# Antibody variants against *Methanosarcina acetivorans* peptidyl-tRNA hydrolase

The antibody Fv covered a patch of helices, strands and loops on this peptidyl-tRNA hydrolase, where charged and aromatic side chains lay beside accessible backbone. All structures and binding effects described here were computed, not measured.

Target: MSEYKQCIVTRDDLKLSKGKFAVQVAHAALSAAEWASKSDLEKWKEGGQKKIVLRVPTIKDLYELKEKARREGLPTALIQDAGLTEIPAGTVTVLGIGPAKEEVIDKVTRDLKLV

Starting Fv: VH: QVQLQQSGPRLVRPSQTLSLTCAISGDSVSSKRSAWSWIRQSPSRGLEWLGRTYYKSRWRDDYAVSVKSRITVNPDTSRNQFTLQLNSVTPEDTALYYCARGEGDGGGVVILFDYWGQGTLVTVSS VL: QSALTQPASVSGSPGQSITISCTGTSSFSIGDTLVSWYQQHPDKAPKVLLYEDIHRASGVSSRFSGSKSGNTASLTISGLQAEDQADYHCSSLAGGGRIVFGGGTKLTVL

A model of the two together, with the target as the first chain:
């Protein structure tokens, strides 16, 4: 049985408080899941909604991952900060990828480091 | 092929409402991958994004701060179009108005405007 | 006053490379947002050239390239051609789903 997962990719070059970081991860998870196929979403939920939080050095890495995910047909959600006091408004913070089959997600994210 | 076709009056009197229509072919106004924007251009301000409407579980809109109190962008699914209403216009609203399709993802972030209408020059004058 | 500053004009000769800058302010940083570039010929609607700082839109010549460093994004046009004579606009994301455009740059090909 294929496993399903969702990846949330964060930027090392941003310093967010733990609470604000958690909220950005939550935005990405929900927003990307809304674009998943009904089948993938249901199988992911049945499997416990596995999520992996990964990190990349810069915003450029997020853009490249988003384009790579789009080429694989994966749902994405690029999250923009609404007005966090510790960073400028409009800042791109995190990228949600999936949920989808683990092997498809891995094509995009396999070499990334955990948070 | 996506095409955006604009229509509406070219002369509007001060204090009246400016209304423009953008008809869509080759895509649906309710497509979840698209957001539908109005953008205007004048010599003094250059390009100025005014607002958008898009469908994400329900109809949503975002408006520029400068016009937020006066603007409405409305979808019309039966005619596959969207409209701009800008209330209480002044001569400062004289501009070339464009509609545009924005491409985004589940986060609602518009990364580019890939299709534009032909433009409508609207003069606000008595 | 635009939150993104572009030079009003730039010029170059055929075959040269030119660069057009787009700079945020101290209160509007573009290092952490997405920048796009548009070309606009006289009496025409803008046409997207680049998005996400560096990615070319479909059908756009590889002579157009982008970069971003700190609070400045740049559009570079190599092998300048007469048809490149146009206005160029940068745009950036702003908070609340909003978009801000630069003031535009007129490129003259001599």
């Amino acid at each position: 049985m294929s496993e399903y997962k969702q990846c949330i990719v964060t930027r090392d070059d941003l310093k967010l408080s733990k609470g604000k970081f958690a909220v950005q991860v939550a935005h990405a998870a929900l927003s990307a899941a809304e674009w998943a196929s009904k089948s993938d979403l249901e199988k992911w939920k049945e499997g416990g909604q596995k999520k992996i939080v990964l990190r990349v050095p810069t915003i450029k890495d997020l853009y490249e991952l988003k384009e790579k995910a789009r080429r694989e047909g994966l749902p994405t959600a690029l999250i923009q900060d609404a007005g966090l006091t510790e960073i400028p408004a409009g800042t791109v913070t995190v990228l949600g990828i999936g949920p989808a089959k683990e092997e498809v997600i891995d094509k995009v994210t396999r070499d990334l480091k955990l948070v | 092929q996506v095409q955006l076709q604009q229509s509406g009056p070219r002369l509007v009197r001060p204090s009246q409402t400016l209304s423009l229509t953008c008809a869509i072919s080759g895509d649906s106004v309710s497509s979840k991958r698209s957001a539908w924007s109005w953008i205007r251009q004048s010599p003094s301000r250059g390009l100025e994004w005014l607002g958008r409407t898009y469908y994400k579980s329900r109809w949503r809109d975002d408006y520029a701060v400068s016009v937020k109190s006066r603007i409405t962008v409305n979808p019309d699914t039966s005619r596959n179009q969207f409209t701009l209403q800008l209330n209480s216009v002044t001569p400062e609203d004289t501009a070339l108005y464009y509609c545009a399709r924005g491409e985004g993802d589940g986060g609602g972030v518009v990364i580019l405007f890939d299709y534009w209408g032909q433009g409508t020059l609207v003069t606000v004058s008595s | 006053q635009s939150a993104l500053t572009q030079p009003a004009s730039v010029s170059g000769s055929p075959g040269q490379s030119i660069t057009i800058s787009c700079t945020g302010t101290s209160s509007f940083s573009i290092g952490d947002t997405l920048v796009s570039w548009y070309q606009q010929h006289p009496d025409k609607a803008p046409k997207v050239l680049l998005y996400e700082d560096i990615h070319r839109a479909s059908g756009v010549s590889s002579r157009f390239s982008g970069s971003k460093s700190g609070n400045t994004a740049s559009l570079t046009i190599s092998g300048l051609q007469a048809e490149d004579q146009a206005d160029y606009h940068c745009s950036s994301l702003a908070g609340g789903g909003r978009i801000v455009f630069g003031g535009g740059t007129k490129l003259t090909v001599l």

Numbering runs sequentially along each chain. Antibody residues are marked heavy or light, and unmarked residues belong to the target.

## 1. Light D32N

Light D32, in CDR-L1, formed a salt bridge with R11, rested against T91 and shared a backbone hydrogen bond with V92, but lay near the negatively charged D13. The mutation was predicted to boost binding greatly and became the running best. Asparagine hydrogen-bonded to R11 and kept the T91 and V92 contacts. Its amide probably preserved the shape of aspartate without the repulsion from D13.

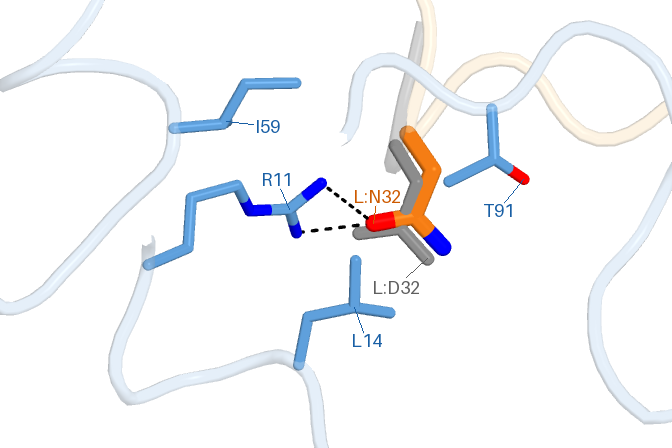
Light D32N beside R11, L14, I59 and T91, with the old side chain gray, the new one orange and target residues blue. These views use one predicted model apiece and draw its polar contacts as dashes; the text follows the consensus of the predictions, so the two can differ.

## 2. Heavy R33P + light N32D

Heavy R33, in CDR-H1, lay against W35, while light N32 hydrogen-bonded to R11. Predicted binding was about unchanged, and the running best stood. Proline still touched W35, and aspartate restored the R11 salt bridge. Since the light mutation undid a large gain, the proline may have compensated.

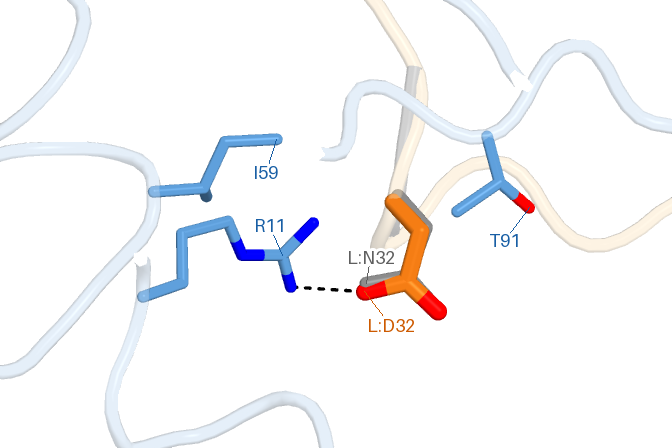
Light N32D with R11, I59 and T91.

## 3. Heavy V109H

Heavy V109, in CDR-H3, only grazed L78 and Q80. The calculation strongly disfavored histidine. The ring pressed against Q80, but heavy D105 lost its packing with L78, and light N32 its backbone bond to V92. A larger, more polar residue may have unsettled these contacts.

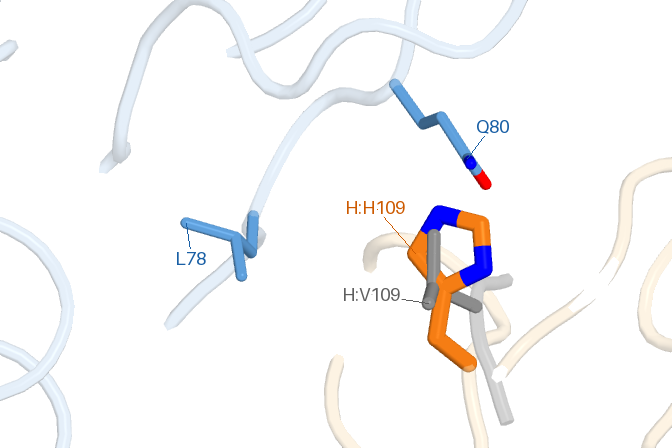
Heavy V109H with L78 and Q80.

## 4. Light L34A

Light L34, in CDR-L1, leaned on Y63. Shortening it was expected to reduce affinity. Alanine still touched Y63 and hydrogen-bonded to it through the backbone, but a methyl group probably covered the aromatic ring less well than leucine.

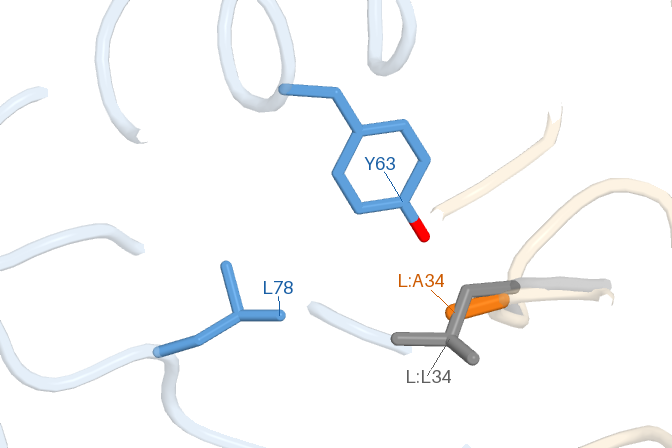
Light L34A with Y63 and L78.

## 5. Heavy D105F

Heavy D105, in CDR-H3, nestled against K66, T76, A77 and L78, forming a salt bridge with K66 and hydrogen bonds with T76 and the L78 backbone. Phenylalanine was predicted to diminish binding sharply. The complex could not be modelled reliably, leaving the new contacts unknown. A bulky nonpolar ring presumably could not replace that polar network.

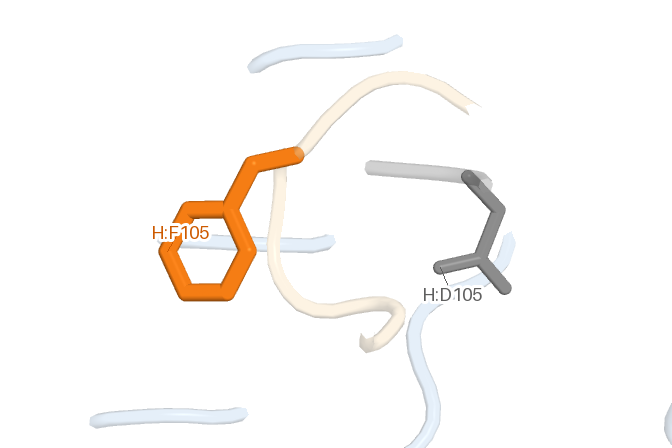
Heavy D105F, with the earlier binder superimposed on the new pose.

## 6. Light H55F

Light H55, in CDR-L2, sat against Y63 and E67 on a target helix. The calculation slightly favored phenylalanine, which joined the running best. It retained both contacts and also reached E64, perhaps because the larger ring covered the helix a little better.

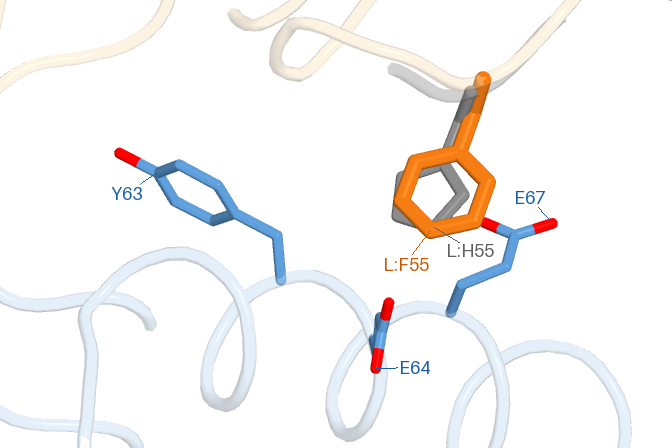
Light H55F with Y63, E64 and E67.

## 7. Light L93Y + light A94I

Both CDR-L3 residues skimmed Q80 and A89, with light L93 also near V92 and light A94 near G90. Together the mutations were expected to reduce affinity. Tyrosine lay against Q80 and bonded to it through its own backbone, while isoleucine stayed in marginal contact. The contacts did not explain the loss, and neither mutation was tested alone.

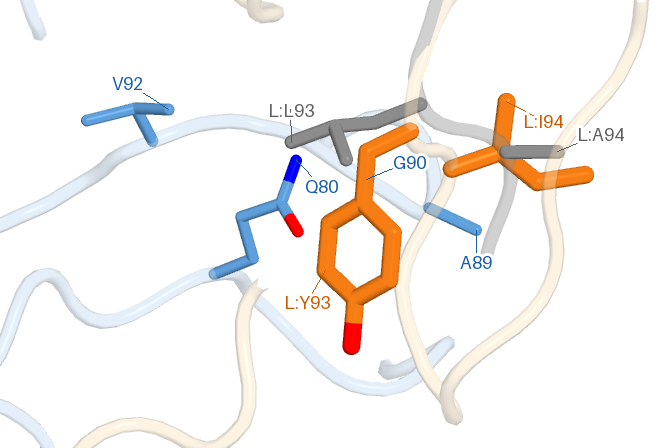
Light L93Y + light A94I with Q80, A89, G90 and V92.

## 8. Heavy V109T

Heavy V109, at the fringe of L78 and Q80, was exchanged for a residue of similar size. A large drop in affinity was predicted. Threonine hydrogen-bonded to the L78 backbone, but the salt bridge from heavy D105 to K66 disappeared, as did light-chain hydrogen bonds to Y63 and E67. Taken with histidine, this suggested that the position preferred a nonpolar side chain.

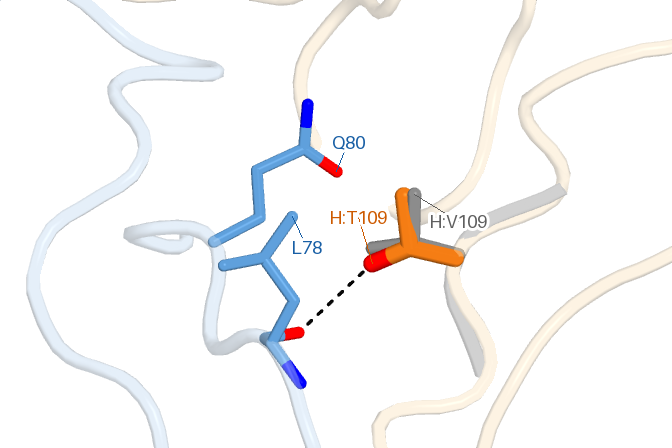
Heavy V109T with L78 and Q80.

## 9. Light S27Y

Light S27, in CDR-L1, brushed I87 and P88. The calculation was essentially indifferent to tyrosine, so serine stayed. The ring found no lasting target contact, suggesting that this edge position contributed little.

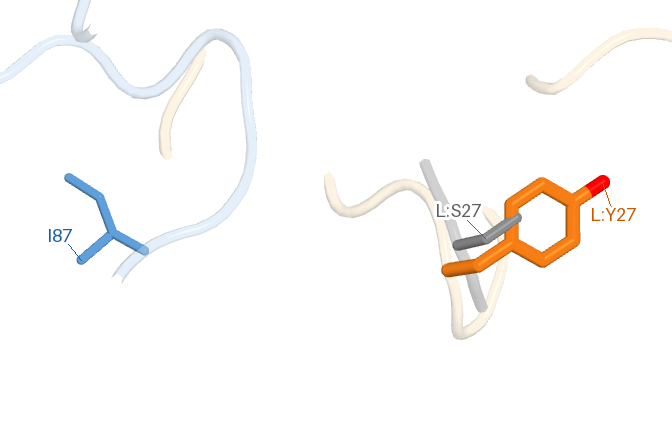
Light S27Y with I87.

## 10. Light I54E + light F55Y

In CDR-L2, light I54 scarcely reached K60 and E64, while light F55 covered Y63, E64 and E67. The pair was expected to enhance affinity and became the running best. Glutamate formed a salt bridge with K60, tyrosine remained against Y63 and E67, and light Y51 gained packing with E67. The new charge pair was a plausible cause, although no variant separated the two mutations.

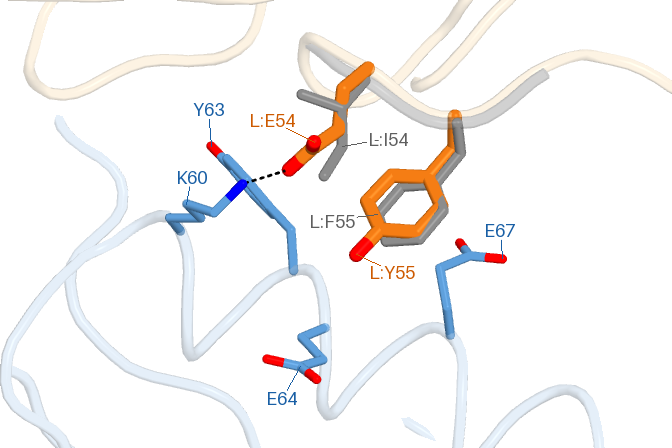
Light I54E + light F55Y with K60, Y63, E64 and E67.

## 11. Light N32S

Light N32 hydrogen-bonded to R11, touched T91 and paired with the V92 backbone. Serine was strongly disfavored by the calculation. It made the same contacts, so these did not explain the result, although heavy K32 and light Y51 lost hydrogen bonds elsewhere. A neutral side chain was apparently not enough, and asparagine's size may have mattered.

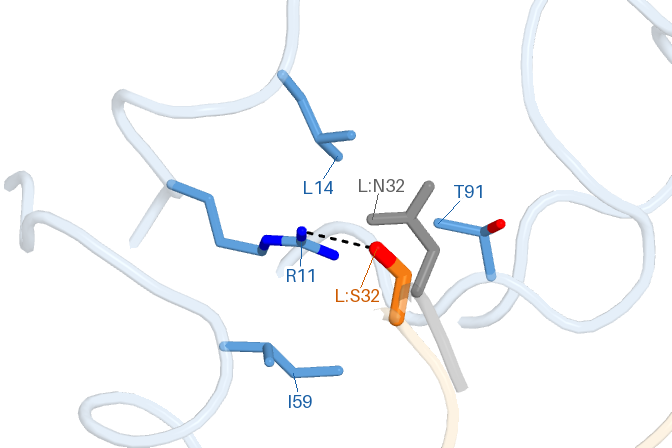
Light N32S with R11, L14, I59 and T91.

## 12. Light N32D

Light N32, still engaging R11, T91 and V92, was returned to aspartate, this time alone. The reversal was predicted to diminish binding. The R11 salt bridge reappeared and the other two contacts held. As variant 1 had suggested, a charge here probably cost more than the bridge returned.

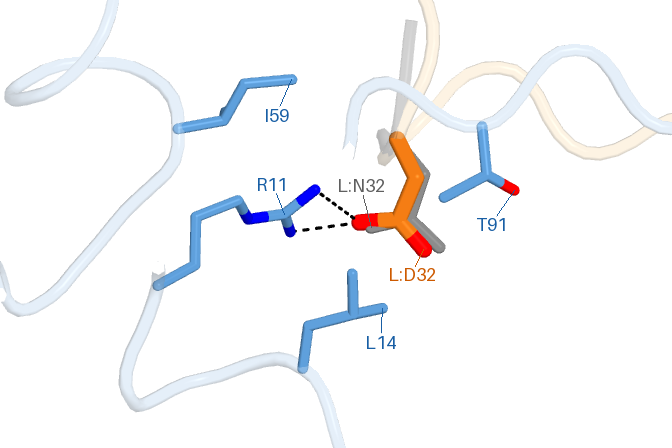
Light N32D with R11, L14, I59 and T91.

## 13. Heavy K32V

Heavy K32, in CDR-H1, lay along W35 and hydrogen-bonded to the E34 backbone. Valine was expected to reduce affinity greatly. It kept the W35 contact, but its short nonpolar side chain could not supply the hydrogen bond, the likely source of the loss.

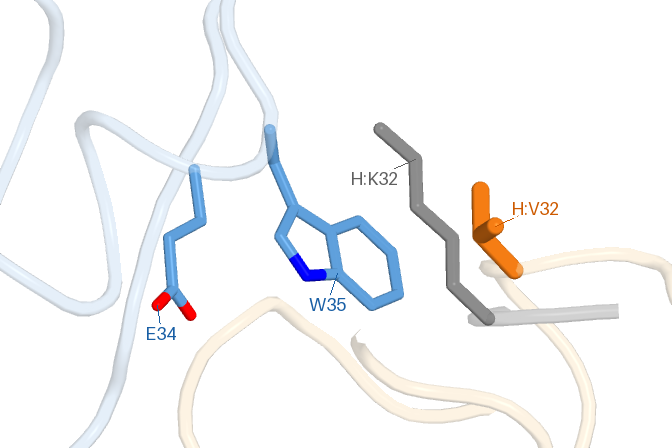
Heavy K32V with E34 and W35.

## 14. Light F28I + light G31W

In CDR-L1, light F28 had no persistent target contact, and light G31 just reached I59. The calculation disfavored the pair. Isoleucine likewise found no steady partner, while tryptophan settled against P88. The contacts offered no explanation, though either mutation could have strained the loop.

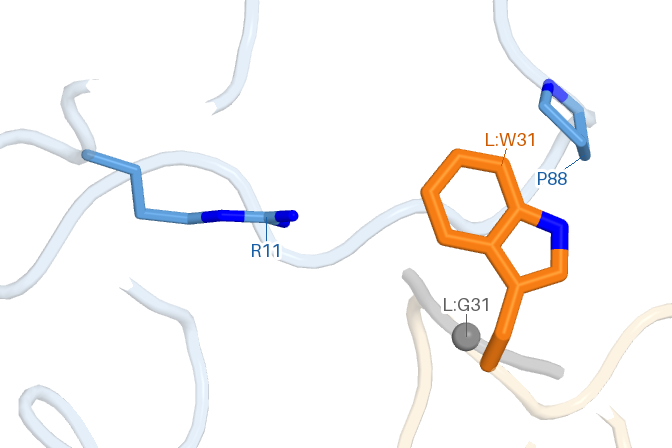
Light G31W with R11 and P88.

## 15. Heavy G106S + light F28Y

Heavy G106, in CDR-H3, shared a backbone hydrogen bond with T76, whereas light F28 had no regular partner. The combination was predicted to diminish binding severely. Serine kept that bond and added others to T76 and W35, and tyrosine remained unengaged. However, the antibody shifted, breaking the hydrogen bonds from heavy D105 to T76 and heavy K32 to E34. Crowding by serine may have caused the shift, but its effect was not isolated.

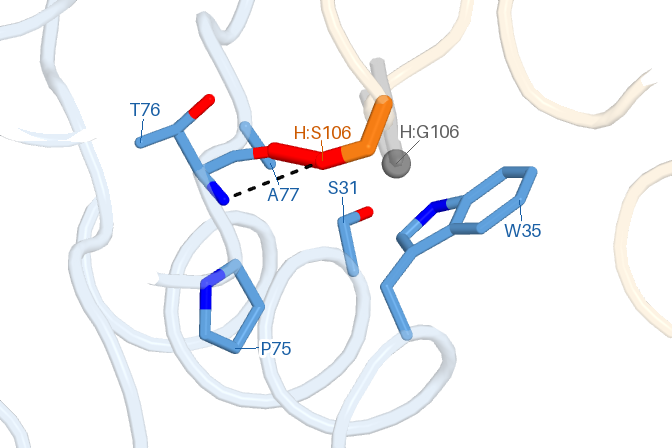
Heavy G106S with S31, W35, P75, T76 and A77.

## The resulting design and the target's preferences

Variant 10 was the best overall. It carried light D32N + light I54E + light H55Y, had a confidently modelled interface and was predicted to bind far better than the start.

Final Fv: VH: QVQLQQSGPRLVRPSQTLSLTCAISGDSVSSKRSAWSWIRQSPSRGLEWLGRTYYKSRWRDDYAVSVKSRITVNPDTSRNQFTLQLNSVTPEDTALYYCARGEGDGGGVVILFDYWGQGTLVTVSS VL: QSALTQPASVSGSPGQSITISCTGTSSFSIGNTLVSWYQQHPDKAPKVLLYEDEYRASGVSSRFSGSKSGNTASLTISGLQAEDQADYHCSSLAGGGRIVFGGGTKLTVL

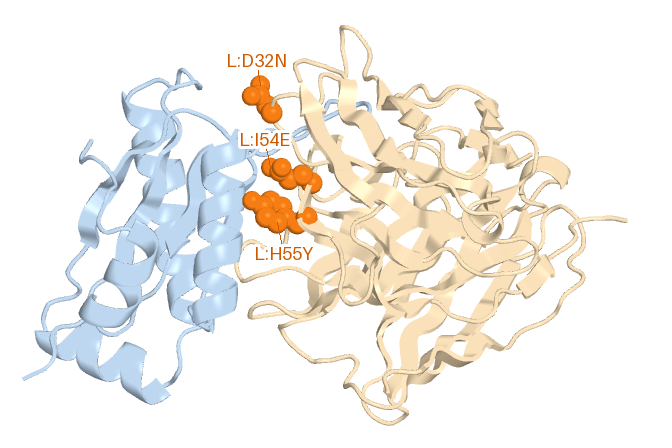
The final complex, with the target pale blue, the binder pale orange and side chains differing from the start as orange spheres.

On the heavy chain, the predictions favored aspartate at 105 against the T76–L78 strand, probably glycine beside it at 106, nonpolar valine at 109, and lysine at 32 spanning W35 and the E34 backbone. On the light chain, they favored asparagine at 32 facing R11, leucine at 34 against Y63, and an aromatic ring at 55 over Y63 and E67, combined with glutamate at 54 facing K60.

The calculations argued against aspartate or serine at light 32, polar residues at heavy 109, a bulky ring at heavy 105, and shorter side chains at heavy 32 or light 34. Variants that added bulk near the I87–G90 loop brought no predicted gain.